Student: How does a nanobody grip a largely helical surface where greasy side chains lie among charged ones? Covering the first kind is favorable, but stripping water from the second has a cost.

The target is a transcriptional repressor SmtB homolog from Bacillota: MSSELTPADDEVYYLSEFFKVFADSTRIKILFVLREGEKCVNDIAAGLEMSQSSISHQLRVLKQNRLVKFRRDGKTIYYSLADDHVVNILCQGLEHIEE

The starting nanobody is: AVQLQASGGGFVQPGGSLRLSCAASGFTRKTYVMGWFRQAPGKEREFVSSINFLVNSANYADSVKGRFTISRDNSKNTVYLQMNSLRAEDTATYYCAKKELFSDSPGYDYWGQGTQVTVSS

In silico complex, binder last:
Amino acid sequence: MSSELTPADDEVYYLSEFFKVFADSTRIKILFVLREGEKCVNDIAAGLEMSQSSISHQLRVLKQNRLVKFRRDGKTIYYSLADDHVVNILCQGLEHIEE
Amino acid sequence: AVQLQASGGGFVQPGGSLRLSCAASGFTRKTYVMGWFRQAPGKEREFVSSINFLVNSANYADSVKGRFTISRDNSKNTVYLQMNSLRAEDTATYYCAKKELFSDSPGYDYWGQGTQVTVSS
């Protein structure tokens, strides 16, 4: 049984790479829009007044890092937040900034 | 206490315009969505429009796209619904509502009193 409370060096590296995904205002805005519920690329882009290609690119980055998931319905792809961890990280970050 | 105060309804002829407003009080943060819903007699309440205060992202029901515009006052918790090219089918009681983004509740948590919009010749 391990009582270790300090992450290993490789875990520290992967954690730092994970947080870099949040270091982009467009990606953060997409995550906040998806907190409302699942949306397709067209609706995210329209709501944020950004191009569909820019939103699609950022969604691929978010998906690669498991921050969003998707489902297909015919020819339309709907994105949603991957899990409650994404919500918790965003909420804690906002609370810290507003202290 | 959380309070939502909707106003701006009235009687208007087809093709006319009205501007609804909804003031929210009792809130201290901008981590919410404010929405407009409407209900005609004998019908179910339906979504009209919403705006996400955190990221300023707007959504519209298909039936009102191009005719209605949602906006907000950046310095207050107030939303506006500019309703143009009104039709008889837009006649309804209009309600504003608020949803917290980081709540576990799936729907809108707070509802205001309605304001009547009547579109008739």

Tutor: Every structure here is modeled, and every verdict on binding is a prediction drawn from the modeled interface, with nothing measured. Numbering runs sequentially along each chain, without an antibody scheme.

Student: The first step is A58T in the binder's CDR2, where alanine only grazes target G47. What happens?

Tutor: It comes out ahead of the start in the prediction and becomes the incumbent, the design to beat. T58 forms a backbone-to-backbone hydrogen bond with G47, so threonine may help by favoring a suitable main-chain shape.

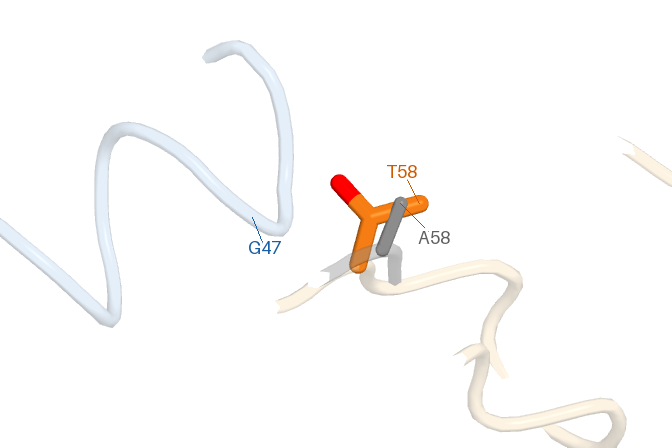
A58T beside target G47, with the old side chain gray, the new one orange and the target blue. Only one of the repeated predictions is pictured each time, with dashes for its possible hydrogen bonds; some don't hold up in repeat predictions, and the text doesn't count them.

Student: What about V55G? That CDR2 valine rests against target K29, F32 and L48.

Tutor: The variant underperforms badly in silico, and no reliable pose emerges. Losing the side chain probably empties a hydrophobic contact and loosens the loop.

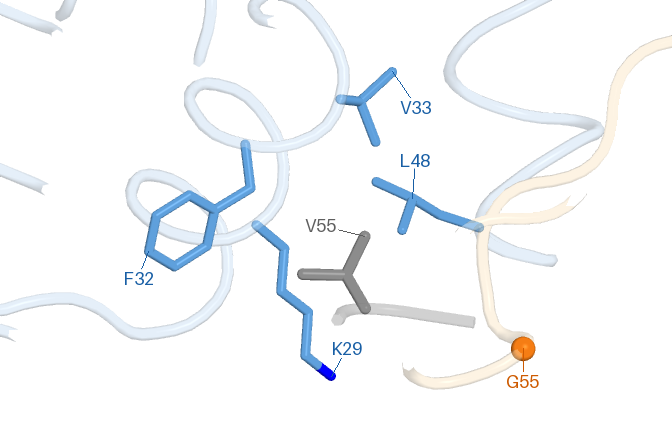
V55G laid onto the earlier pose, with target K29, F32, V33 and L48.

Student: In T31S/F102R, the CDR1 threonine skims target L94, while the CDR3 phenylalanine lies against target F32, V87 and C91. How does the pair fare?

Tutor: It comes out far ahead in the prediction, and both mutations are kept. S31 contacts L94 and hydrogen-bonds to target E98, while R102 leans on L94 and forms salt bridges with target E95 and E98. Elsewhere, binder S50 and S57 gain hydrogen bonds to target E36 and the G47 backbone respectively, though binder V55 leaves F32 and binder K99 nears the like-charged target R35. Charge pairing plausibly drives the gain, but this step cannot divide the credit.

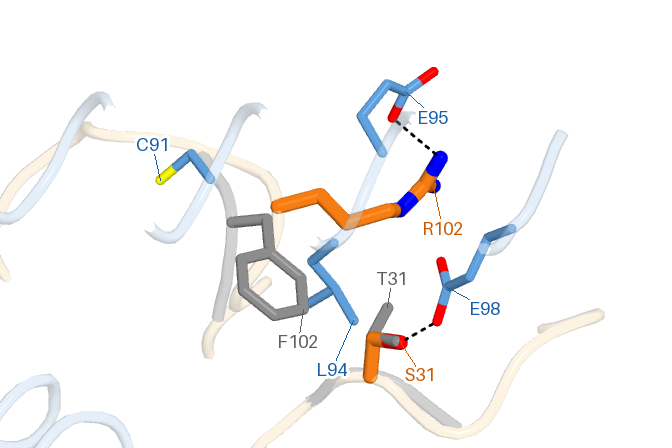
T31S/F102R with target C91, L94, E95 and E98, the old binder laid onto the new pose.

Student: D104 in CDR3 only brushes target R35, V87, N88 and C91. What does D104P do?

Tutor: It outperforms the incumbent in silico and is carried forward. P104 settles against C91. Its ring may stiffen the loop and suit that nonpolar neighbor better than a carboxylate does.

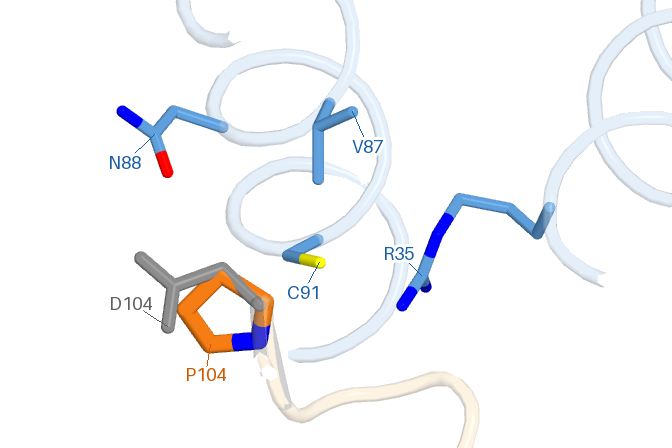
D104P among target R35, V87, N88 and C91.

Student: Binder R102 now lies along target L94 and E95 and pairs with E98. And with R102G?

Tutor: That falls far behind in the prediction. Glycine holds no lasting contact, and binder R29 also loses its packing and backbone hydrogen bond to E98. The arginine seems to steady this whole end of the interface.

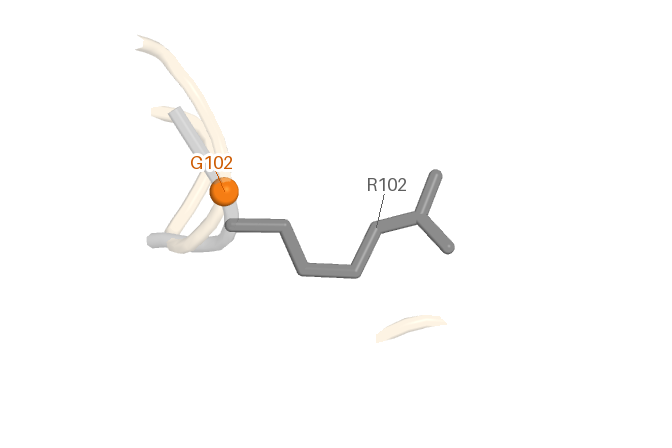
R102G, the old binder laid onto the new pose, with no target residue close enough to draw.

Student: Consider N52G/L101P. In CDR2, N52 hydrogen-bonds to target E36 and the F32 backbone. In CDR3, L101 touches target F32 and R35 and makes a backbone hydrogen bond to R35.

Tutor: The pair underperforms heavily in silico, with no trustworthy pose. Glycine removes the bonding amide, and proline restricts the backbone and lacks its NH. Either or both could be responsible.

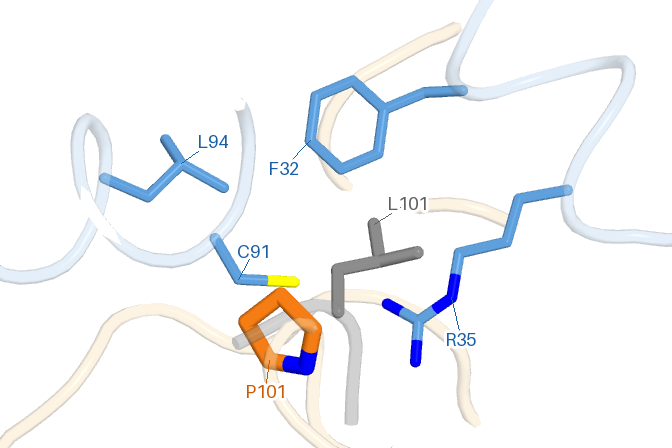
L101P with target F32, R35, C91 and L94.

Student: How about S50H, at the CDR2 serine that hydrogen-bonds to target E36?

Tutor: It comes out behind in the prediction, so serine stays. H50 presses against E36 and hydrogen-bonds to both it and target K39, while binder N59 gains a bond to the backbone of target D43. These added contacts do not explain the decline.

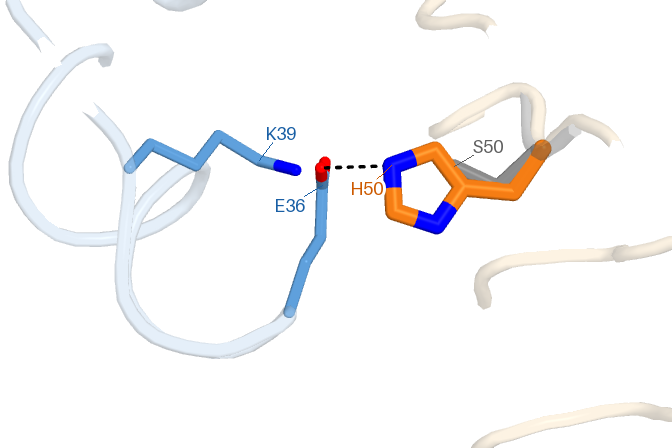
S50H beside target E36 and K39.

Student: N52F/S103W changes the asparagine bonded to target F32 and E36, plus a CDR3 serine whose backbone bonds to target R35. Where does it land?

Tutor: Far behind the incumbent in the prediction, and its placement on the target is uncertain. The bulky rings may crowd the interface, though their effects cannot be separated here.

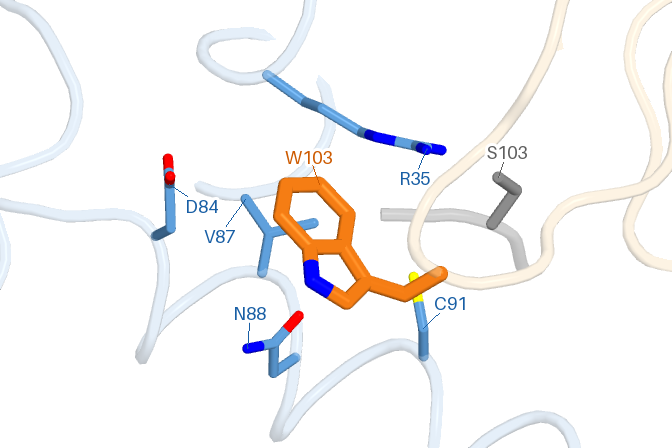
S103W with target R35, D84, V87, N88 and C91.

Student: What of L54D/T58H in CDR2? L54 nestles against target F32 and L94, and T58 has its backbone bond with target G47.

Tutor: In silico it underperforms by a wide margin and yields no dependable pose. Putting a charge against two hydrophobic residues is a likely cost, but the histidine may contribute too.

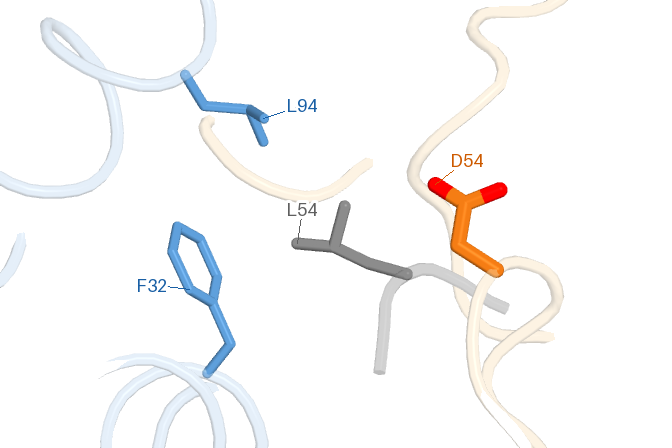
L54D laid onto the earlier pose, with target F32 and L94.

Student: The binder's V33, in CDR1, sits against target E36. What follows from V33E?

Tutor: The prediction puts it far behind. E33 still touches E36, bringing two negative charges together. Binder S50 loses its bond to E36, and binder N52 its bond to the target F32 backbone. Some contacts appear elsewhere, but repulsion probably outweighs them.

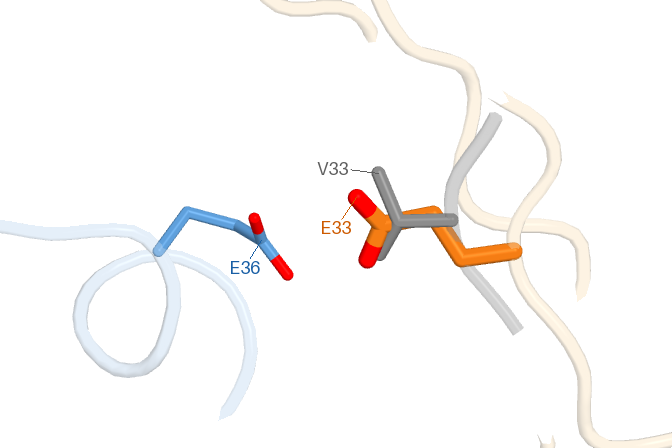
V33E next to target E36.

Student: And V55D, where the binder's valine currently contacts target K29 and L48?

Tutor: It underperforms severely in silico, without a credible pose. Aspartate might in principle pair with K29, but this result and the glycine one suggest that the position needs nonpolar bulk against L48 and the lysine's hydrocarbon stem.

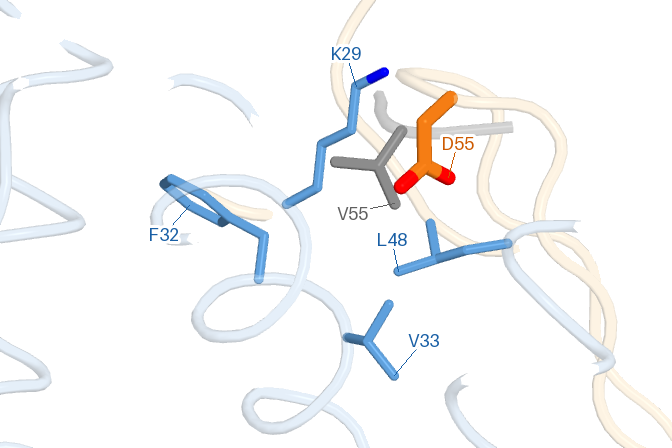
V55D laid onto the earlier pose, with target K29, F32, V33 and L48.

Student: S31I/S50G replaces two binder serines. S31 touches target L94 and bonds to E98, and S50 bonds to target E36. The result?

Tutor: It comes out far behind in the prediction. Neither new residue keeps a stable contact. Binder K30 now pairs with E98 and binder Y32 reaches target F32 and R35, while binder R29 and L101 lose contacts. That suggests a shifted interface, which cannot be pinned on either mutation alone.

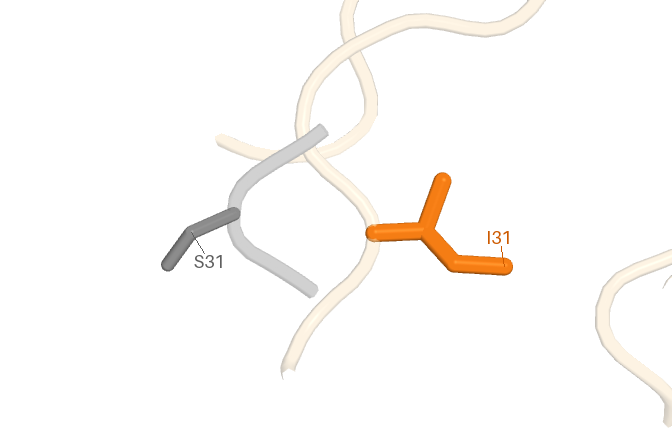
S31I, the old binder laid onto the new pose, with no target residue near enough to show.

Student: What does N52F do by itself, replacing the amide that bonds to target E36 and the F32 backbone?

Tutor: It greatly underperforms the incumbent in silico, and the model finds no convincing pose. This mutation is therefore damaging even without S103W. The position probably needs a compact hydrogen-bonding side chain, which would also fit the variant containing N52G.

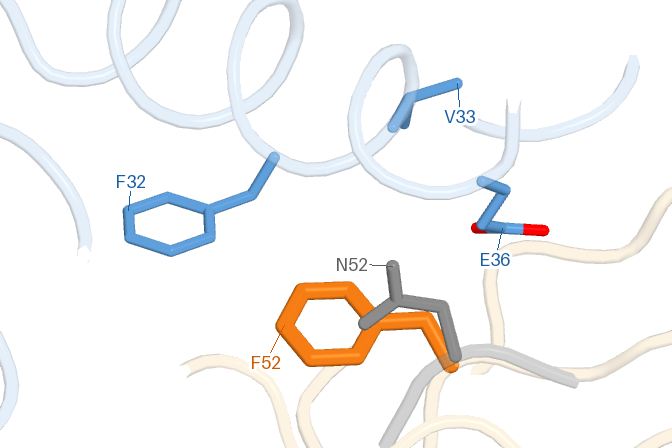
N52F laid onto the earlier pose, with target F32, V33 and E36.

Student: R102F restores the starting residue, in place of the arginine on target L94, E95 and E98. How does it compare?

Tutor: It ends up far behind in the prediction. F102 lies against target F32, V87, L90 and C91, but the salt bridge is gone and binder S31 loses its hold on L94 and E98. Since S31 is still present, this isolates the value of arginine in the incumbent. Reaching the glutamates apparently matters more than extra hydrophobic contact.

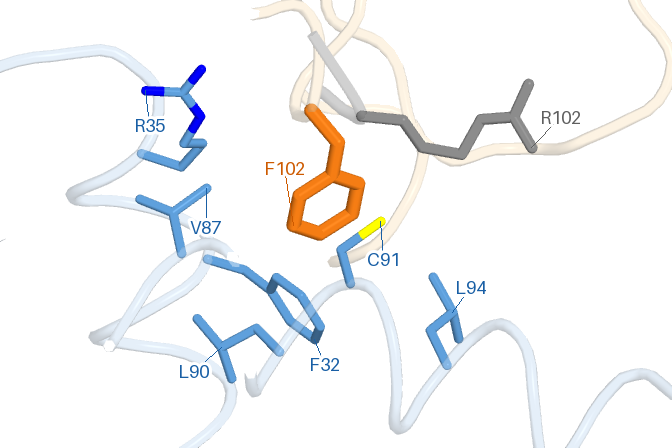
R102F with target F32, R35, V87, L90, C91 and L94, the old binder laid onto the new pose.

Student: What about S103D, at the binder serine whose backbone bonds to target R35?

Tutor: The two are about level in the prediction, and the incumbent stays. D103 makes the same backbone bond, which presumably depends little on which small side chain is attached.

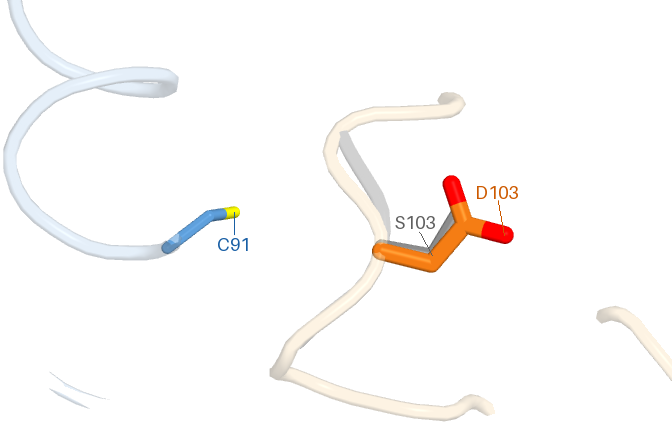
S103D near target C91.

Student: And R102K, given arginine's contacts with target L94 and E95 and its salt bridge to E98?

Tutor: It roughly ties in silico, so arginine is retained. K102 lies along L94 and E95 and forms salt bridges with E95 and E98. Set beside glycine and phenylalanine, this suggests that a long, positive side chain is what counts.

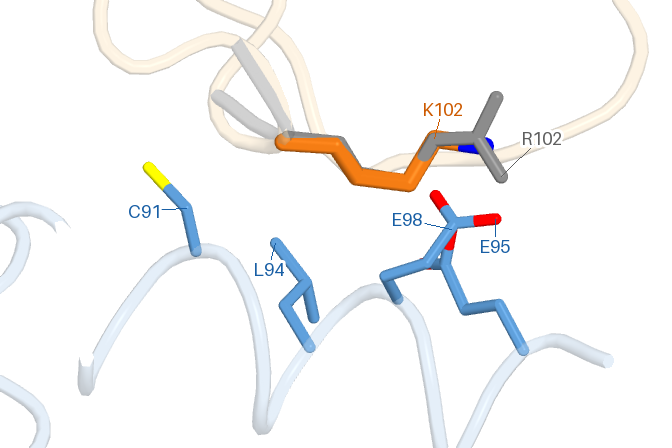
R102K with target C91, L94, E95 and E98.

Student: Which design is best overall?

Tutor: The one carrying T31S/A58T/F102R/D104P. It comes out far ahead of the start in the prediction, with a confidently modeled interface.

Its sequence is: AVQLQASGGGFVQPGGSLRLSCAASGFTRKSYVMGWFRQAPGKEREFVSSINFLVNSTNYADSVKGRFTISRDNSKNTVYLQMNSLRAEDTATYYCAKKELRSPSPGYDYWGQGTQVTVSS

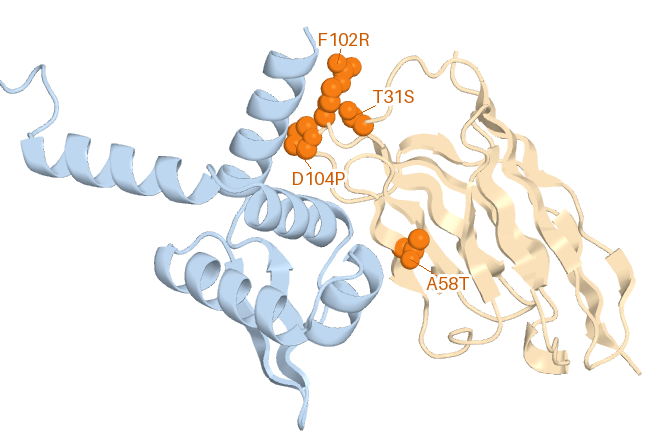
The final complex, target pale blue and binder pale orange, with the side chains of T31S/A58T/F102R/D104P as orange spheres.

Student: So what does this target want from a binder?

Tutor: The predictions favor arginine or lysine at binder position 102, facing target E95 and E98, with binder R29 and S31 also engaging E98. They favor hydrophobic side chains at 55 and probably 54, covering target K29, L48, F32 and L94. Around target E36, they prefer the binder's compact, polar S50 and N52 and an uncharged V33. Threonine suits 58 and proline suits 104, while the backbones of 101 and 103 hold target R35, with serine or aspartate acceptable at 103.

They argue against acids at binder 33 and 55, glycine at 55 or 102, phenylalanine at 52 or 102, and histidine at 50. Aspartate at 54, proline at 101 and tryptophan at 103 are also suspect, though each appears only alongside another mutation.